# Mutating a nanobody against a Bacillota ATP-binding protein

The target was an ATP-binding protein from Bacillota.

Target sequence: METVSLVIPSDPKYVTTLRLVTASIARKMGFDIEAVDDLRVCVSEAVNYLFPFNDQIQVKFSEEEDRIVITIIAKAPFDDSKEGRLHRMIMESLLDGVEDREDGLVLSKGL

Starting nanobody, numbered sequentially rather than by an antibody scheme: DVQLVESGGGLVQPGGSLRLSCAASESPLGEYAMAWYRQGPGEQRELVAVILTNGITFYADSVKGRFTISRDNAKNMVYLLMSNLRPEDTAVYYCNRLNGDPWGQGTQVTVSS

A model of the two together, with the target as the first chain:
Amino acid sequence: METVSLVIPSDPKYVTTLRLVTASIARKMGFDIEAVDDLRVCVSEAVNYLFPFNDQIQVKFSEEEDRIVITIIAKAPFDDSKEGRLHRMIMESLLDGVEDREDGLVLSKGL
Amino acid sequence: DVQLVESGGGLVQPGGSLRLSCAASESPLGEYAMAWYRQGPGEQRELVAVILTNGITFYADSVKGRFTISRDNAKNMVYLLMSNLRPEDTAVYYCNRLNGDPWGQGTQVTVSS
Repeated sequence: METVSLVIPSDPKYVTTLRLVTASIARKMGFDIEAVDDLRVCVSEAVNYLFPFNDQIQVKFSEEEDRIVITIIAKAPFDDSKEGRLHRMIMESLLDGVEDREDGLVLSKGL
Repeated sequence: DVQLVESGGGLVQPGGSLRLSCAASESPLGEYAMAWYRQGPGEQRELVAVILTNGITFYADSVKGRFTISRDNAKNMVYLLMSNLRPEDTAVYYCNRLNGDPWGQGTQVTVSS
């Protein structure tokens, strides 16, 4: 419905704020406890994936029908490191969609 | 949030084994991705092992093949089986939800001859 947007510095203390916002939005959309936790985890993984390449990150939350869509706008260079791959594999295990873009990453999950 | 109690740490010789346990009294751990972390003297806390809500596991390269994370949802427990321990595995070990806050007291593992 409406887009919620948040800009955070690449600092671990603001990842906590992002987790709270994510959980709040997901709960309002009707996701159950397990799905809310999965979304919280994946937003953290995505930001940790992108922190080395960015001084700040923008995150947008939107809804498409019965799906949450989380758009992360950041420099997203190709990262073949084992750490980068671990973050990616975790997200792909928990979400319906993980889409790379030149200017970021798009995460999605259905109700 | 969830109060977690880590246990099972101790002093062990190189090549030895330990099983760490993580218990919660009130929240079902099976609803969460769970992880073990460790912090050595003067080091930052590092991720050691992950078990996701769907049962998939991941390990840090430094422990792969030697450590096994598991859970028993009926007992509401998460475990870390540590085999072939090395002195560099010496640390305080913590259990938490993956990317969770806050942190408990942890359990000390010391690998020394």

All structures and mutation effects described here came from computational prediction, and none was measured.

## 1. R97L, N99T, G100W and D101S

The first mutant combined R97L, N99T, G100W and D101S in the binder's CDR3 and ranked lower than the starting design, which remained the running best. Originally, binder Arg97 and Asp101 formed salt bridges with target Asp37 and Arg19, respectively. Binder Asn99 hydrogen-bonded to target Glu45 and, through its backbone, to target Arg19 and Arg40, while binder Gly100 only grazed that Arg40. The mutant could not be placed reliably on the target. Losing the charge pairs was a plausible cause, but no single mutation could be blamed.

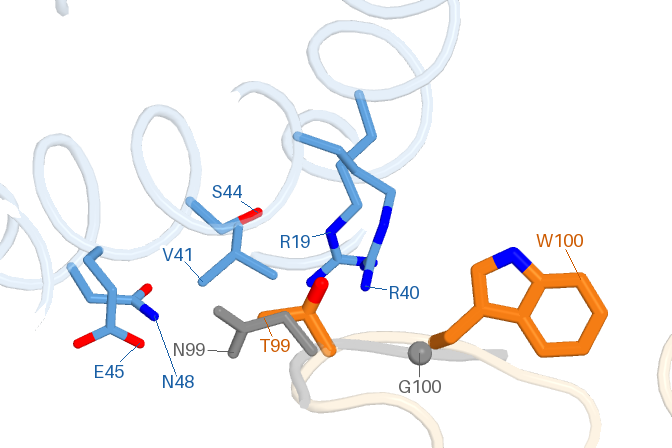
N99T and G100W laid onto the earlier pose near target Arg19, Arg40 and Glu45, with old side chains in gray, new ones in orange and target residues in blue. Each close-up shows one of several predicted models, with close polar atoms joined by dashes; only those that persist from model to model count as bonds in the text.

## 2. E31A, R97D, L98G and D101G

Together, E31A in CDR1 and R97D, L98G and D101G in CDR3 were predicted to be deleterious and were not kept. Binder Glu31 had made only marginal contact, whereas binder Leu98 had rested against target Val41 and Ile90. The mutations removed that leucine, took away the partner of target Arg19, and put an acid where an arginine had paired with target Asp37. Any of these could have hurt, and the modelled complex was too uncertain to distinguish them.

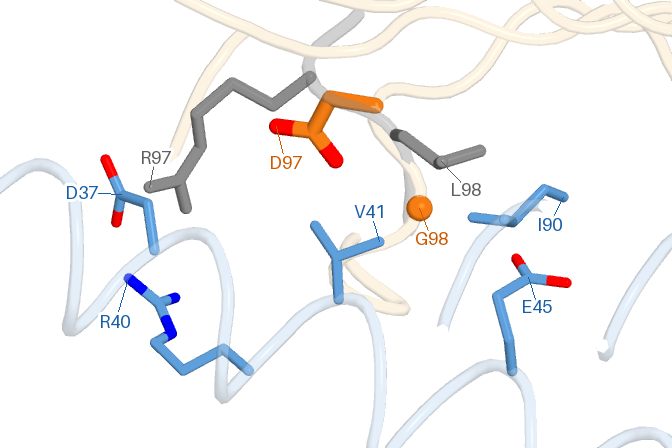
L98G and R97D, with target Asp37, Arg40, Val41 and Ile90.

## 3. L98G

On its own, L98G also ranked lower than the starting design. Besides its nonpolar contacts with target Val41 and Ile90, binder Leu98 had made a backbone hydrogen bond to target Arg40. No dependable binding arrangement emerged with glycine. Glycine offers no side chain to bury and makes a loop more flexible, so either effect may explain why the leucine was worth retaining.

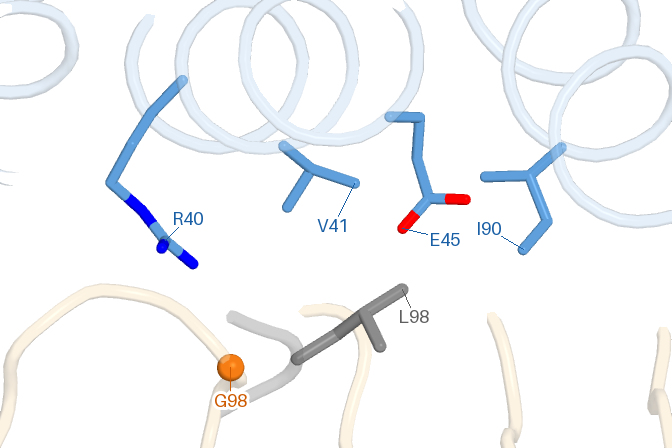
L98G superimposed on the earlier pose, beside target Arg40, Val41 and Ile90.

## 4. I56P

The CDR2 mutation I56P was predicted to be neutral, and the running best did not change. Binder Ile56 had only brushed target Ser93, and proline made no consistent contact. There was apparently little to lose here, and the loop seemed to tolerate proline's restricted backbone.

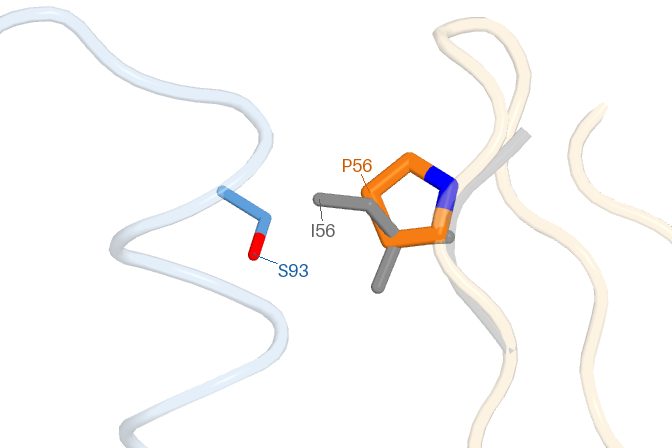
I56P and target Ser93.

## 5. F58W

F58W, also in CDR2, ranked lower and was discarded. Binder Phe58 had lain against target Leu86, Met89 and Ile90, a hydrophobic patch on a helix. With tryptophan, the binder's position became uncertain. The larger ring may have fitted the patch poorly, although no specific clash could be established.

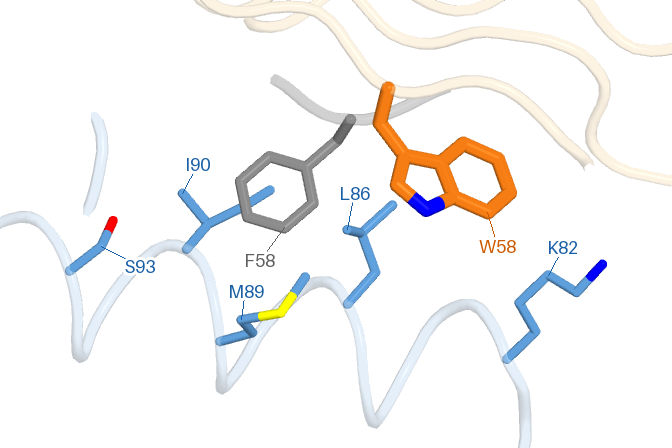
F58W, with target Leu86, Met89, Ile90 and Ser93.

## 6. A33H

A33H in CDR1 was predicted to be beneficial, and this mutant became the running best. Binder Ala33 had offered a backbone hydrogen bond to target Asp37. Histidine instead hydrogen-bonded to target Asp38 and leaned against target Leu94. Its ring has both polar nitrogens and a flat face, which probably suited a site between an acid and a hydrophobic residue.

Contacts shifted elsewhere too. Binder Leu47 met target Leu86, and binder Asn99 gained a hydrogen bond to target Asn48. Binder Tyr32 and Thr53 lost their packing against target Asp37 and Glu34, respectively, and the salt bridge from binder Asp61 to target Lys82 disappeared.

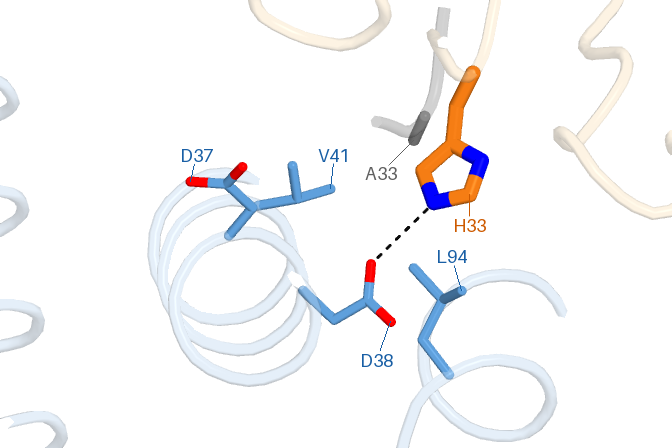
A33H among target Asp37, Asp38, Val41 and Leu94.

## 7. G100S

Added to the His33 design, G100S left the ranking essentially unchanged and was not adopted. Binder Gly100 had no persistent contact in this background, and serine reached target Arg40 only marginally. So slight a touch apparently added little.

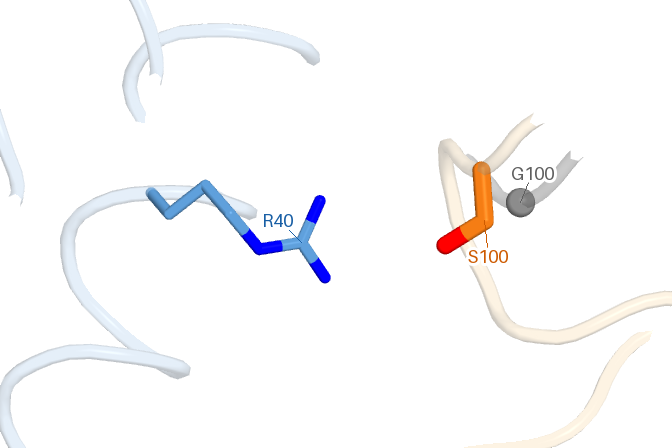
G100S beside target Arg40.

## 8. V50L

The CDR2 mutation V50L was predicted to be deleterious, so valine stayed. Both side chains sat against target Ile90, but the mutant lost the hydrogen bond between binder Asn99 and target Asn48. The longer leucine may have nudged the binder enough to disturb CDR3. Even a conservative mutation can preserve its own contact while altering one in another loop.

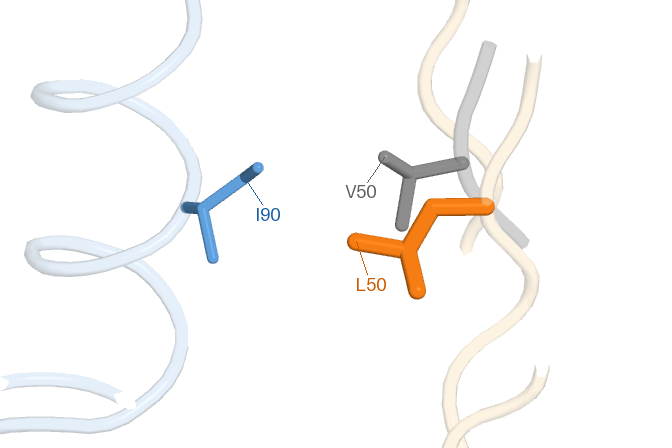
V50L beside target Ile90.

## 9. Y59K

With Y59K in CDR2, the design ranked about level with the running best, which was retained. Tyrosine and lysine alike merely skimmed target Leu86, suggesting a peripheral position with little preference between them. Binder Asn99 gained packing against target Glu45, without any evident benefit.

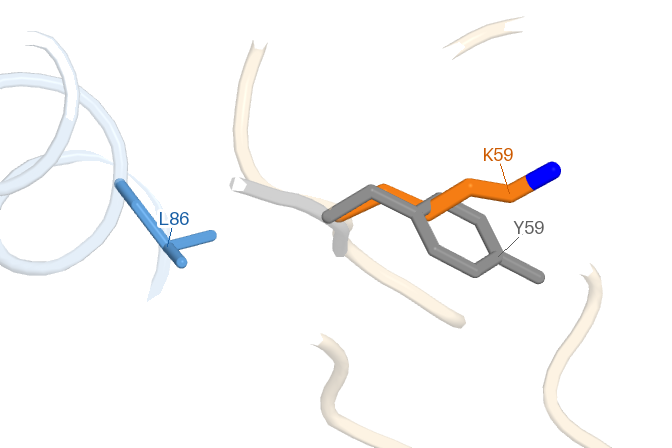
Y59K and target Leu86.

## 10. L52V

Shortening a CDR2 side chain through L52V gave a mutant that ranked lower and was set aside. Binder Leu52 had made a hydrophobic contact with target Leu94, and the valine mutant had no trustworthy placement. Valine is also nonpolar, but it branches closer to the backbone and may have lacked the reach or shape for this site.

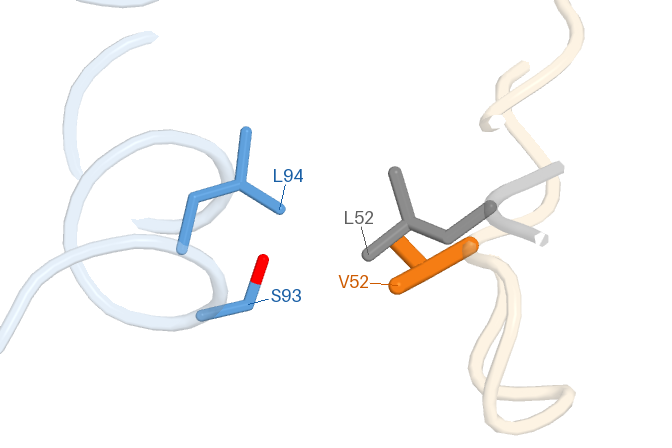
L52V near target Ser93 and Leu94.

## 11. F58I

F58I was predicted to be neutral and was not carried forward. In the running best, binder Phe58 covered target Met89, Ile90 and Ser93. Isoleucine covered target Leu86, Met89 and Ile90, and binder Leu98 picked up contact with that same Ile90. Taken with F58W, this suggested that the patch needed no aromatic ring and accepted a hydrophobic side chain of moderate size.

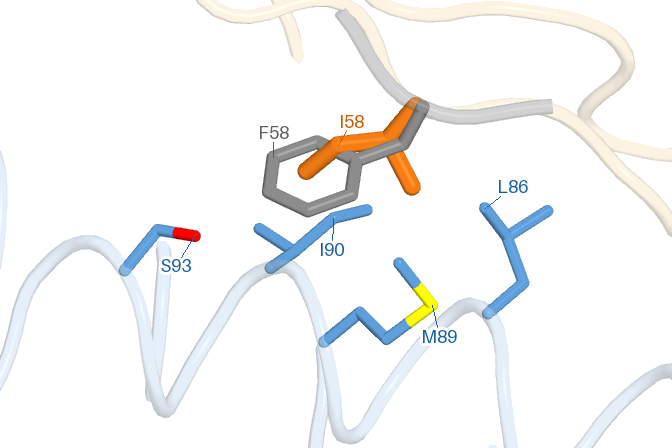
F58I, with target Leu86, Met89, Ile90 and Ser93.

## 12. N99S

The CDR3 mutation N99S ranked higher and joined A33H in the running best. Binder Asn99 had touched target Ser44 and hydrogen-bonded to target Glu45 and Asn48. Of these contacts, serine kept only the bond to Glu45, so the contacts alone did not explain the gain. One possibility is that a smaller polar residue let the loop settle more comfortably against the helix.

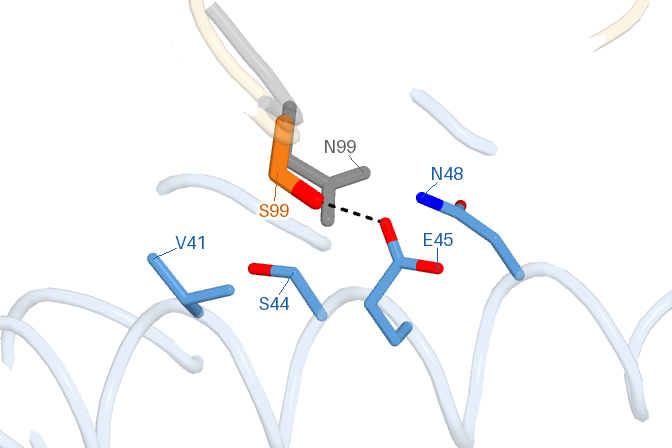
N99S among target Val41, Ser44, Glu45 and Asn48.

## 13. G100S

G100S, now made next to binder Ser99, was predicted to be beneficial and entered the running best. Where glycine had no lasting contact, serine hydrogen-bonded to target Arg40. The binder's framework residue Asp61 also gained a salt bridge to target Arg85, and binder Asp101 a hydrogen bond to target Thr16.

The same mutation had been neutral in mutant 7, and the backgrounds differed only at position 99. Serine there may have allowed its neighbour a better approach to the target. A mutation's value can thus depend on the residues around it.

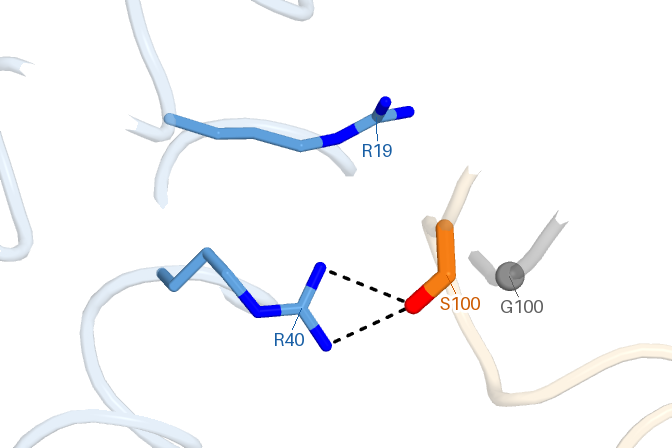
G100S, with target Arg19 and Arg40.

## 14. E31I, I56K, F58L and Y59V

The combination of E31I, I56K, F58L and Y59V ranked higher, and all were carried forward. Binder Lys56 made a hydrogen bond to target Ser93, which an isoleucine side chain cannot provide. Binder Leu58 kept phenylalanine's contacts with target Met89 and Ile90 but gave up those with target Leu86 and Ser93. Binder position 31 had no stable contact before or after, and position 59 still only grazed target Leu86.

Elsewhere, binder Val50 and Leu98 gained packing against target Ile90, as did binder Asp61 against target Arg85. A closer fit along this helix could explain the gain, but the credit could not be assigned to any one mutation.

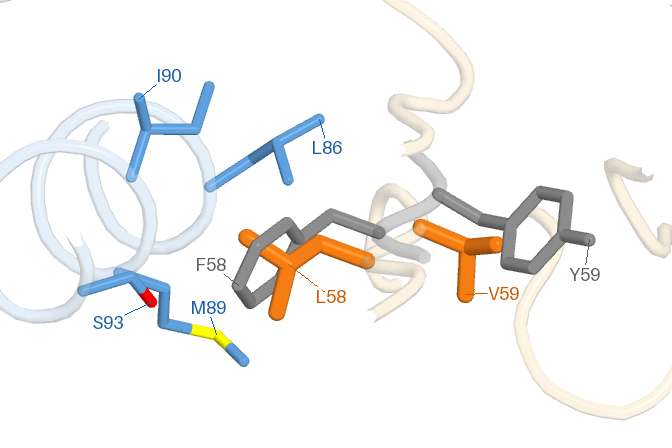
F58L and Y59V near target Leu86, Met89, Ile90 and Ser93.

## 15. S99W

S99W was predicted to be strongly deleterious and was rejected. In the running best, binder Ser99 touched target Val41, hydrogen-bonded to target Glu45, and used its backbone to bond with target Arg19 and Arg40. Tryptophan lay against target Val41 and Ser44 but made none of those bonds. The salt bridge from binder Arg97 to target Asp37 vanished as well. The bulky ring probably displaced CDR3 from its polar partners.

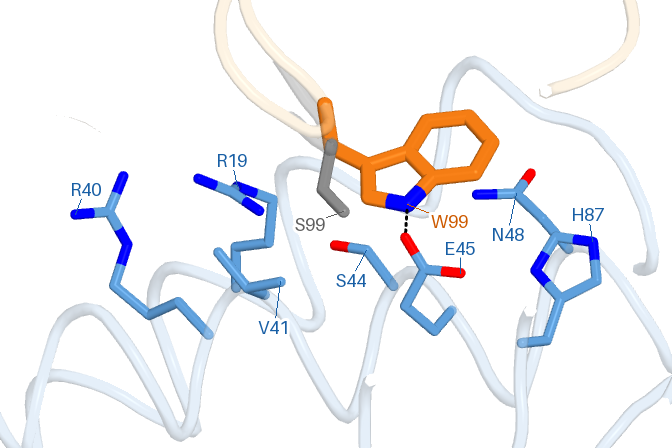
S99W among target Arg19, Arg40, Val41, Ser44 and Glu45.

## 16. D101G

The D101G mutant ranked lower, leaving the running best as it was. Binder Asp101 had formed a salt bridge with target Arg19 and a hydrogen bond with target Thr16, and glycine maintained no contact in their place. Unlike mutants 1 and 2, this one isolated the loss of the carboxylate, supporting a role for an acid opposite the target's arginine.

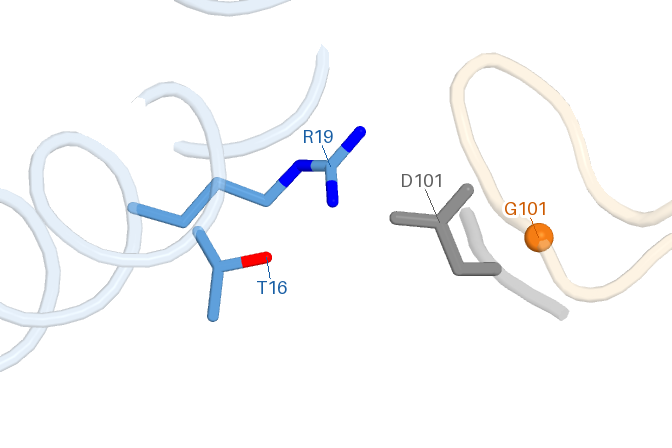
D101G, with target Thr16 and Arg19.

## 17. K56N

K56N made no appreciable difference to the ranking, and lysine was kept. The hydrogen bond from binder Lys56 to target Ser93 was lost, and asparagine found no regular partner. That bond therefore seemed dispensable, and was unlikely to account by itself for the gain in mutant 14.

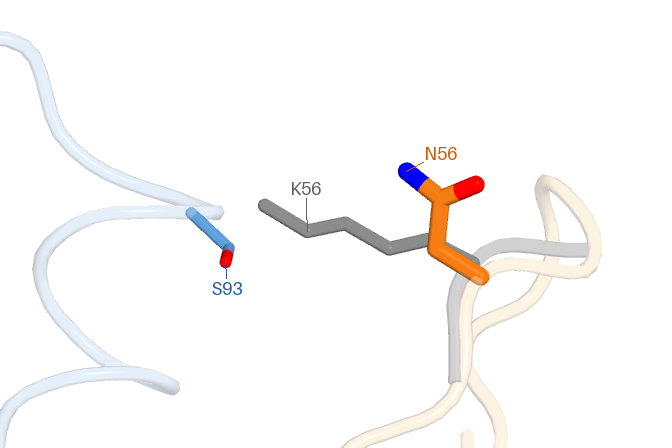
K56N beside target Ser93.

## 18. V50T, L98V, S99D and S100M

A mutant carrying V50T, L98V, S99D and S100M ranked far lower and was dropped. Binder Thr50 still met target Ile90, but binder Val98 lost that residue and lay against target Val41 and Glu45. Binder Asp99 kept the backbone bond to target Arg19 and reached target Ser44 and Asn48, while losing the bonds to target Arg40 and Glu45. Binder Ser100, by now only brushing target Arg40, gave way to a methionine resting on target Arg19.

Placing an acid near target Glu45 and reducing the cover over target Ile90 were both plausible costs, although their shares could not be separated.

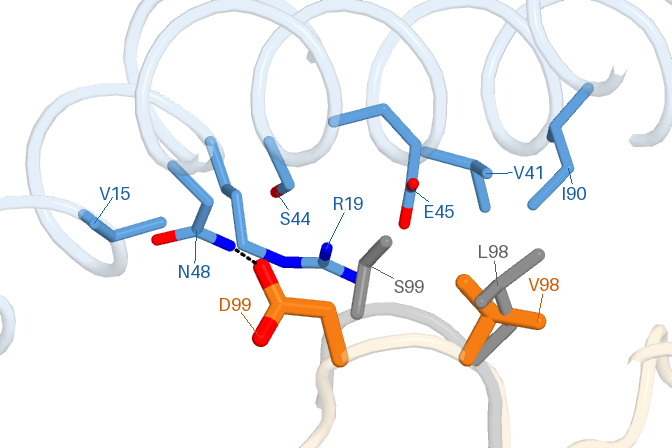
S99D and L98V, with target Arg19, Val41, Ser44, Glu45, Asn48 and Ile90.

## 19. R97P

R97P was predicted to be deleterious, so arginine remained. Binder Arg97 had formed a salt bridge with target Asp37, despite lying near the like-charged target Arg40. Proline made no sustained contact, and binder Ser99 lost its packing against target Val41. The salt bridge may have outweighed the nearby repulsion, or proline may have distorted the start of CDR3.

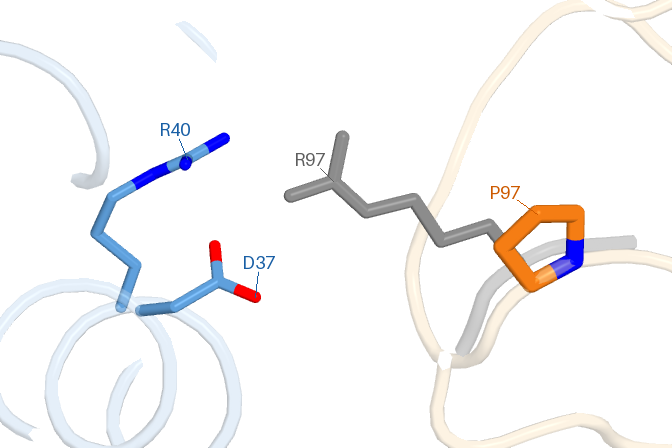
R97P near target Asp37 and Arg40.

## The overall best design and what the predictions favored

The overall best was mutant 14, which carried E31I, A33H, I56K, F58L, Y59V, N99S and G100S. It ranked far higher than the starting design, and its interface was predicted with moderate confidence.

Final sequence: DVQLVESGGGLVQPGGSLRLSCAASESPLGIYHMAWYRQGPGEQRELVAVILTNGKTLVADSVKGRFTISRDNAKNMVYLLMSNLRPEDTAVYYCNRLSSDPWGQGTQVTVSS

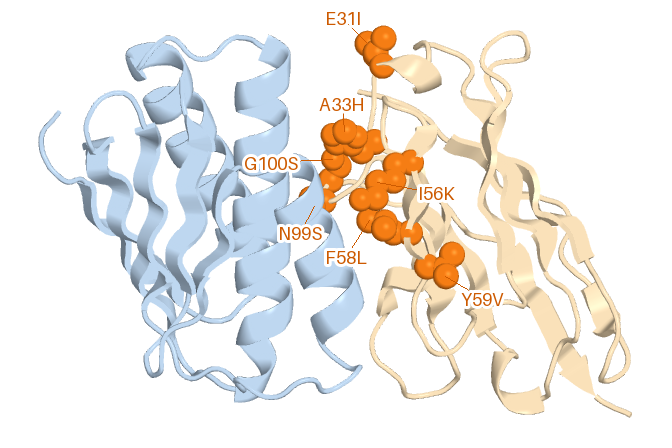
The final complex, with the target in pale blue, the binder in pale orange and side chains that differ from the start as orange spheres.

Against the target's charged surface, the predictions favored a CDR3 with complementary charges and small polar residues. Binder Arg97 paired with target Asp37, and binder Asp101 with target Arg19 and Thr16. Serine was the best residue tried at binder position 99, where it bonded to target Glu45 and its backbone engaged target Arg19 and Arg40. Serine at binder position 100 helped only once Ser99 was present, although its own hydrogen bond did not persist.

Along the target's hydrophobic helix, the predictions favored nonpolar side chains of matched size. Binder Leu98 spanned target Val41 and Ile90, binder Val50 met target Ile90, and binder position 58 accepted leucine, isoleucine or phenylalanine over target Met89 and Ile90. Histidine was preferred to alanine at binder position 33, linking target Asp38 and Leu94. Leucine was preferred to valine at binder position 52, though it was not among the final contacts. In the binder's framework, Leu47 contacted target Leu86 and His87, and Asp61 paired with target Arg85, but neither was tested by mutation.

Binder positions 56 and 59 appeared tolerant. The predictions argued against tryptophan at binder positions 58 and 99, leucine at 50, cutting back the leucines at 52 and 98, and removing the charged side chains at 97 and 101.